# A nanobody on the surface of a PadR family regulator

The surface covered by this nanobody joined a short acidic loop, the edge of a β-sheet and neighbouring helices. It belonged to a PadR family transcriptional regulator from a Gemmatimonadota bacterium.

Target sequence: MGKYLLGEFEHLVLLTIIRLGDSAYGVSITNDLTAQTGKEVAQAATYLTLRRLEEKGWITGSAGEATAKRGGRVKRYYRITHAGLARVKESRDTLLSMWSGIGEQLS

Starting nanobody: QVQLVESGGGLVQAGGSLRLSCAASGRTDGINAMAWFRQAPGKEREFVAAVRRRGSTDYADSVKGRFTISRDNAKNTVFLQMNSLKPEDTAVYYCAAIKIALDVILVSDVDYWGQGTQVTVSS

All structures and binding effects were computed, not measured. Residues were numbered sequentially along each chain, without an antibody numbering scheme. Each trial mutated the best nanobody so far, called the template, and was compared with it.

## CDR3 and the helices

Relative to the template, L102Y was predicted to strongly disfavor complex formation. Leu102 had rested against the target's helical His82 and Leu85, whereas the variant found no reliable binding position. A rigid aromatic ring may have been too bulky here.

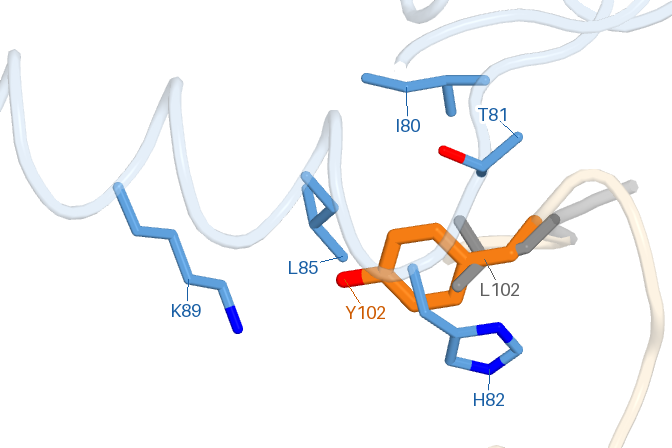
L102Y overlaid on the template's pose near target His82 and Leu85, with the old side chain gray, the new orange and target residues blue. Dashes in these pictures mark polar contacts in a single prediction; only those that persist from model to model count as bonds in the text.

I100L left the predicted hold on the target much tighter and entered the template. Ile100 had made no lasting contact, and Leu100 only grazed the target's Ile18 and Leu85. The gain may have been indirect: binder Asn32 now touched target Gly21 and hydrogen-bonded to the Asp22 backbone. Binder Arg54 traded target Ser23 for Tyr77, while Arg52 left Asp22.

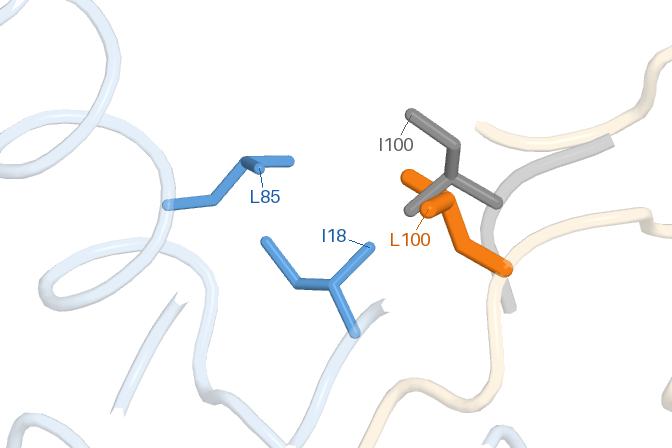
I100L beside target Ile18 and Leu85.

## Polar contacts and the strand edge

With N32D+R54Q+D109Y applied, predicted binding was greatly reduced. Binder Asn32 and Arg54 had hydrogen-bonded to target Asp22, and Asp109 to His82; the variant had no dependable pose. A new carboxylate near Asp22 could have been repelled, but no mutation was isolated.

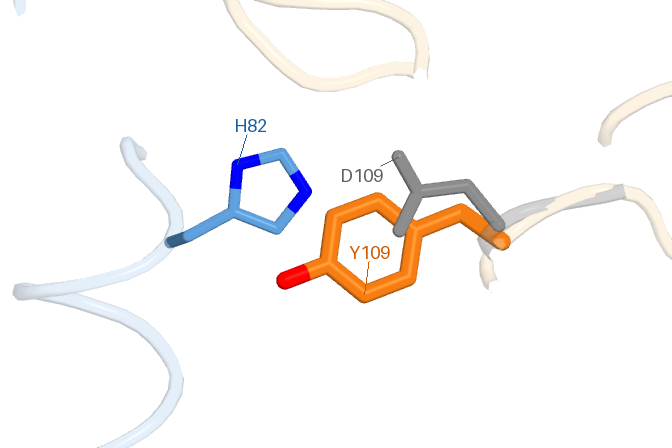
D109Y overlaid on the template's pose beside target His82.

The L106P variant was computed to bind far more weakly than the template. Leu106 had leaned on the target's His82, and no convincing complex formed with proline, which probably sacrificed that packing or distorted CDR3.

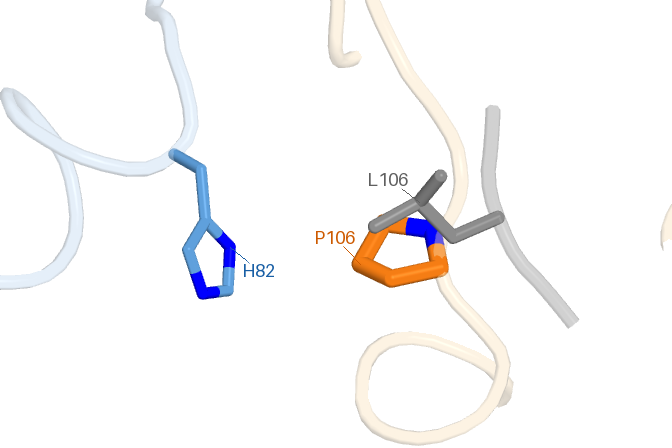
L106P beside target His82.

As a variant of the template, R54S+D103R+D109T was a much weaker predicted binder. Binder Asp103 had lain against target Thr60 and Thr81, pairing its backbone with Ile80. An arginine there might have been repelled by target Arg79, but the residues facing Asp22 and His82 changed too, and no trustworthy pose emerged to separate the effects.

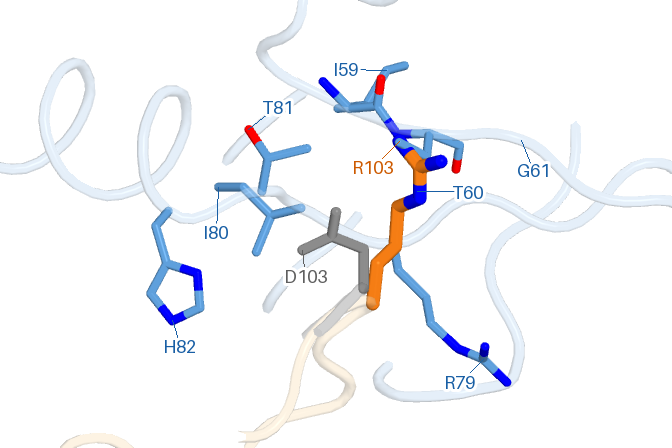
D103R overlaid on the template's pose near target Thr60, Arg79, Ile80 and Thr81.

D103T seemed to leave modelled complex formation unaffected and was not retained. Thr103 kept the backbone bond to target Ile80 and hydrogen-bonded to Thr60, while binder Ala101 also paired with the Ile80 backbone. Position 103 apparently needed no negative charge, as suited a contact made through the main chain.

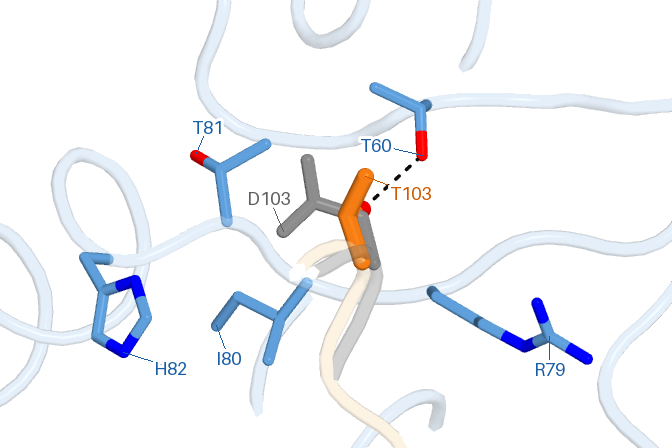
D103T near target Thr60 and Ile80.

## Around the target's Gly21 and Asp22

L100I+A101V+V104E left the predicted hold much looser. Binder Ala101 had sat against target Gly21, while Leu100 and Val104 had only brushed the helices. The variant lacked a credible pose; crowding by valine and an ill-placed glutamate charge were both possible causes.

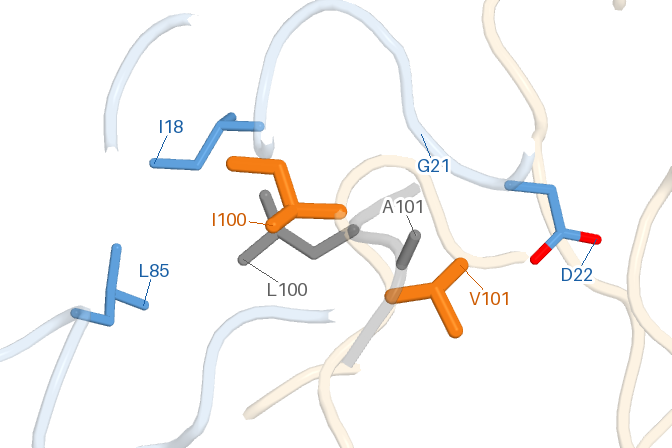
A101V and L100I near target Ile18, Gly21, Asp22 and Leu85.

With L100I+A101V+S108D applied, computed binding fell sharply. Ile100 packed against target Leu85, and position 108 stayed out of contact. Val101, however, left Gly21 and merely skimmed Ile80. Binder Asn32 lost the acidic loop, although CDR2 gained contacts there. The branched valine may have fitted poorly, but it was never tested alone.

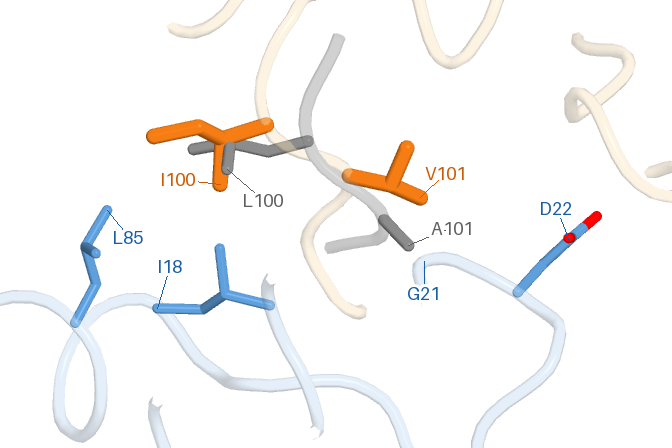
A101V and L100I with target Ile18, Gly21, Asp22 and Leu85.

The R54E variant, altered in CDR2, bound far more weakly in the prediction. Glu54 kept the backbone bond to target Asp22 and formed a salt bridge with Arg79, but lost Tyr77 and brought its negative charge close to Asp22. Binder Asn32 also lost its contacts. Repulsion plausibly outweighed the new ion pair.

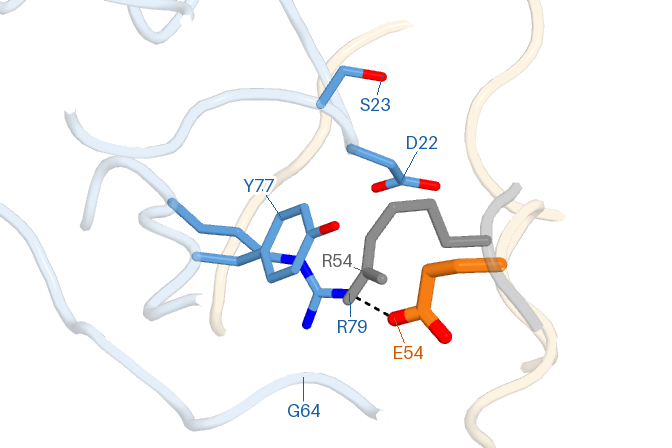
R54E among target Asp22, Tyr77 and Arg79.

A101N was a stronger predicted binder and became the template. Where alanine had only touched target Gly21, Asn101 hydrogen-bonded to the Gly21 backbone and to Asp22, and packed against both and Arg79. A small neutral amide, able to donate and accept hydrogen bonds, appeared well suited to a site between opposite charges.

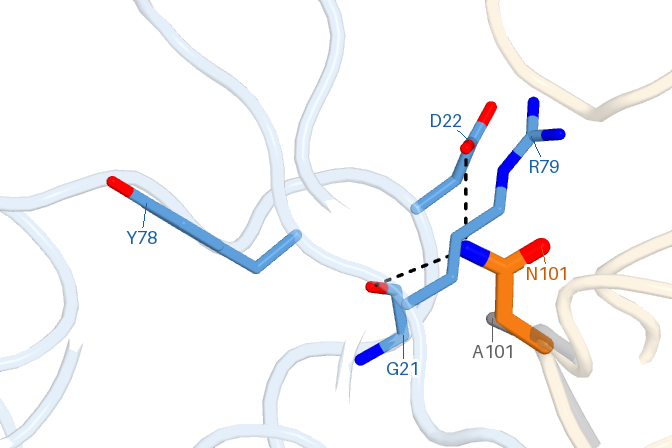
A101N beside target Gly21, Asp22 and Arg79.

Relative to the template, R52Y was predicted to disfavor complex formation. Tyr52 preserved the packing against target Arg79 and removed a close pairing of positive charges, and binder Asn101 gained a hydrogen bond to Arg79. Yet binder Arg53 and Arg54 lost their backbone bonds to target Asp22, and Arg54 its salt bridge, which may have cost more.

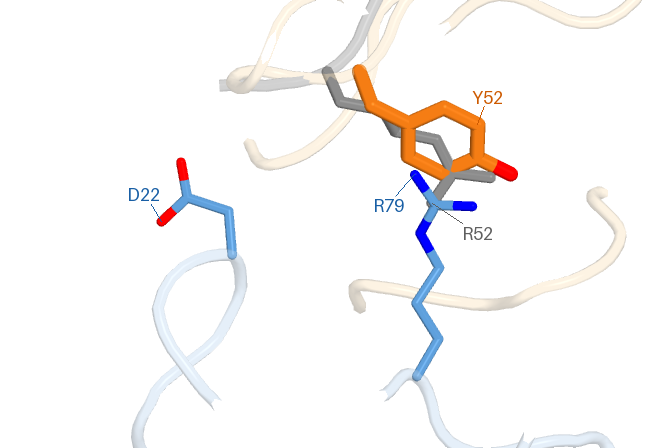
R52Y near target Asp22 and Arg79.

## From the target's Arg79 to Leu85

L100I+L102M+D103A tightened the predicted hold, and all three mutations were carried forward. Ile100 met target Leu85 as leucine had. Met102 kept leucine's contacts with Ile80 and His82 and added Thr81 and Leu85. Ala103 exchanged Thr60 for Arg79, retaining Thr81 and the backbone bond to Ile80. Flexible methionine may have followed the surface better, though the credit could not be divided.

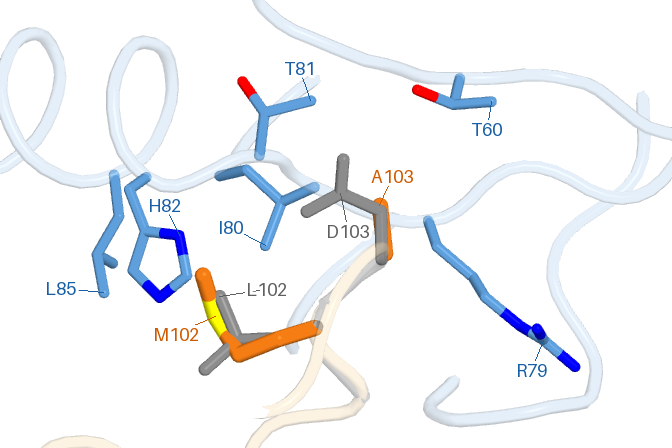
L102M and D103A along target Arg79, Ile80, Thr81, His82 and Leu85.

With R52Y+S56D+D109H applied, predicted binding was maintained, and the template stayed. Asp56 replaced serine's hydrogen bond to target Arg79 with a salt bridge, Tyr52 still lay against Arg79, and His109 still bonded to His82. Binder Asn101 gained hydrogen bonds, but Arg53 and Arg54 lost theirs to Asp22, and Asn32 left Gly21. Gains and losses seemed to cancel.

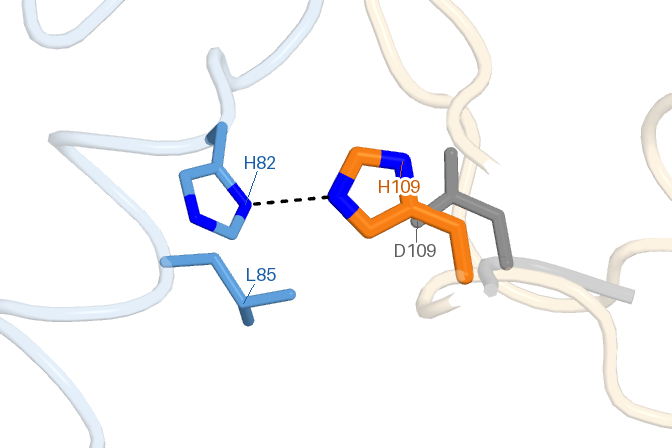
D109H near target His82 and Leu85.

The N101L variant was computed to bind far more weakly, and it settled into no reliable pose. Leucine resembled asparagine in size but could not replace its side-chain hydrogen bond to target Asp22, suggesting that polarity mattered here.

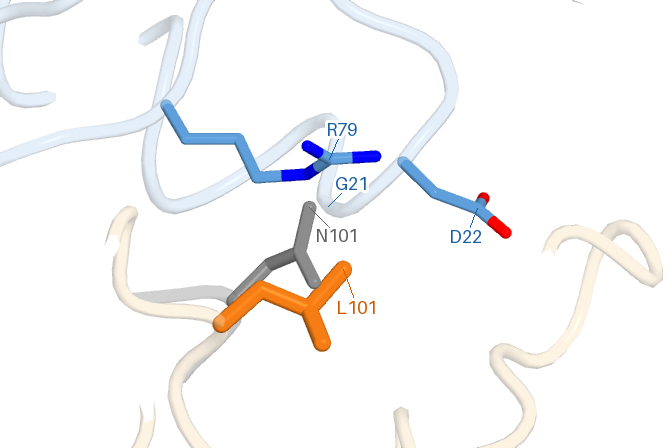
N101L near target Gly21, Asp22 and Arg79.

As a variant of the template, I100N was a much weaker predicted binder. Ile100 had packed against target Leu85, which Asn100 scarcely reached. Such a small contact change explained the large loss only partly; a hydrophobic residue here may also have supported the shape of CDR3.

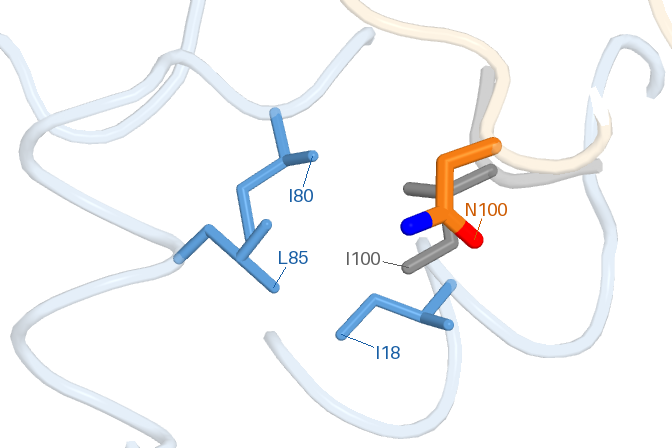
I100N near target Ile18, Ile80 and Leu85.

N32Q+R52Y+D109H seemed to leave modelled complex formation unchanged and was not adopted. Gln32, Tyr52 and His109 reproduced their predecessors' packing and hydrogen bonds. Binder Arg53 gained a salt bridge to target Asp22, but it and Arg54 lost their backbone bonds there. Binder Asn101 traded its bond to Asp22 for bonds to Gly21 and Arg79, in an apparently even exchange.

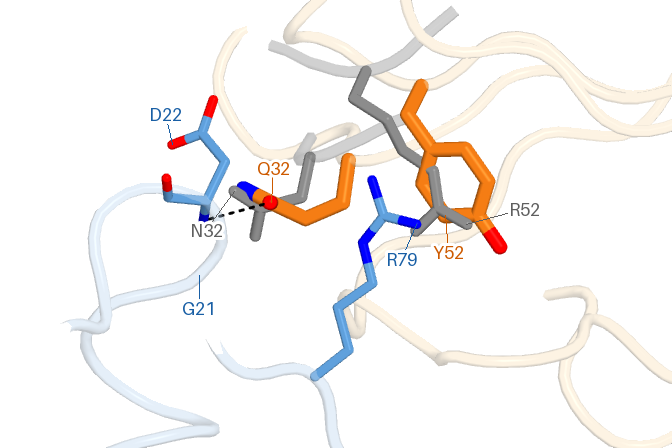
N32Q and R52Y near target Gly21, Asp22 and Arg79.

## The target's His82 and the CDR3 loop

D109H alone left the predicted hold looser. Asp109 had hydrogen-bonded to and packed against target His82; His109 hardly touched it, and binder Leu106 lost it too. Histidine had kept the bond in the earlier combinations, so its fit seemed to depend on the accompanying mutations.

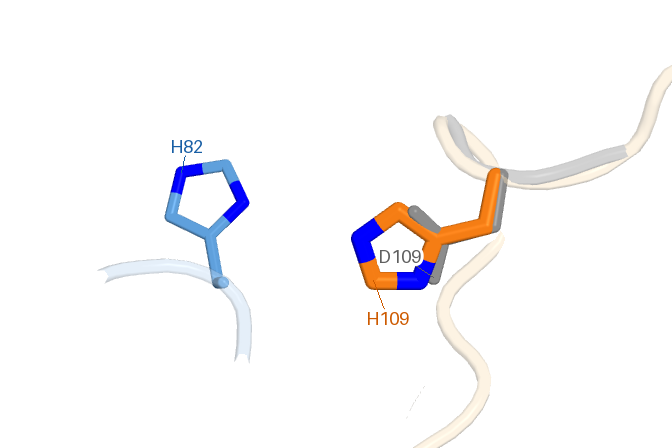
D109H beside target His82.

With D109Y applied, predicted binding was reduced. Tyr109 retained both the hydrogen bond and the packing with target His82, but binder Met102 and Leu106 lost contact with that residue. The larger ring may have displaced its neighbours.

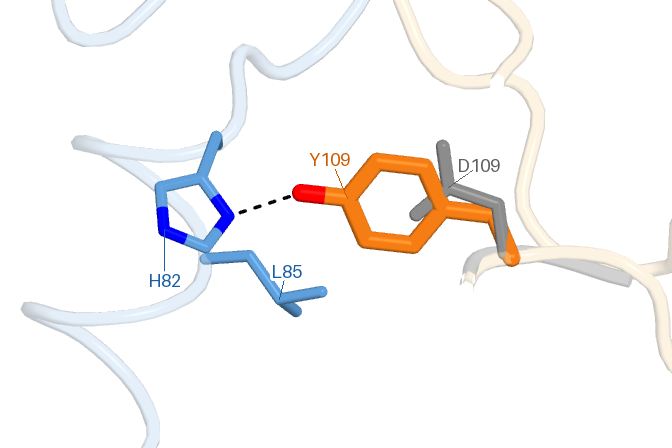
D109Y near target His82 and Leu85.

The I100L+N101K+D109N variant was computed to bind far more weakly, with no dependable pose. The replaced residues had engaged the target's Leu85, Asp22 and His82, respectively. Leu100 had been accommodated before, so suspicion fell on the long lysine, near target Arg79 as well as Asp22, or on the lost charge at position 109.

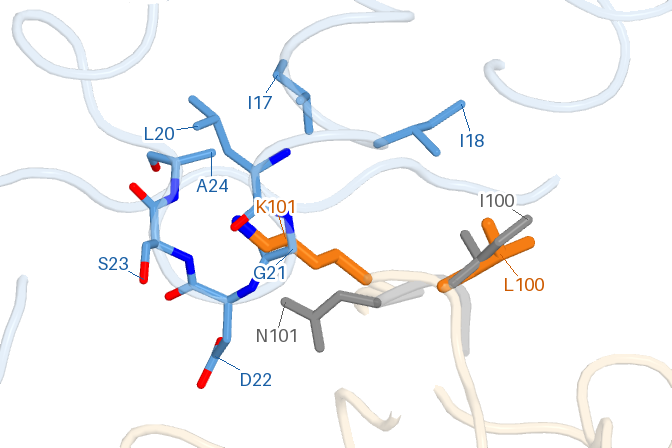
N101K and I100L overlaid on the template's pose near target Ile18, Gly21 and Asp22.

## The interface as a whole

The best design carried A101N+L102M+D103A, position 100 having returned to isoleucine. Its interface was modelled with confidence, and it was predicted to bind far better than the starting nanobody.

Final nanobody: QVQLVESGGGLVQAGGSLRLSCAASGRTDGINAMAWFRQAPGKEREFVAAVRRRGSTDYADSVKGRFTISRDNAKNTVFLQMNSLKPEDTAVYYCAAIKINMAVILVSDVDYWGQGTQVTVSS

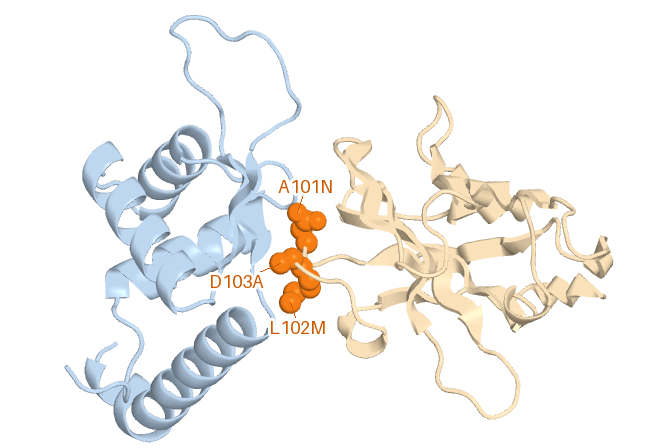
The whole final complex, with the target pale blue, the binder pale orange and side chains that differ from the start as orange spheres.

At the target's Gly21 and Asp22, the predictions favored hydrogen-bonding partners: asparagine at binder position 101, an amide at 32, and the backbones of Arg53 and Arg54. Against target Arg79, they favored keeping binder Arg52 despite its like charge, with Ser56 supplying a hydrogen bond. Position 103 paired with target Ile80 through its backbone and accepted alanine, threonine or aspartate.

At the target's His82 and Leu85, the predictions favored aliphatic packing from isoleucine or leucine at binder position 100, methionine or leucine at 102 and leucine at 106, together with a hydrogen bond from compact Asp109. They argued against tyrosine at 102, asparagine at 100, leucine at 101, proline at 106, glutamate at 54, and aromatic rings introduced alone at 52 or 109. A new contact seemed worthwhile chiefly when the neighbouring ones survived.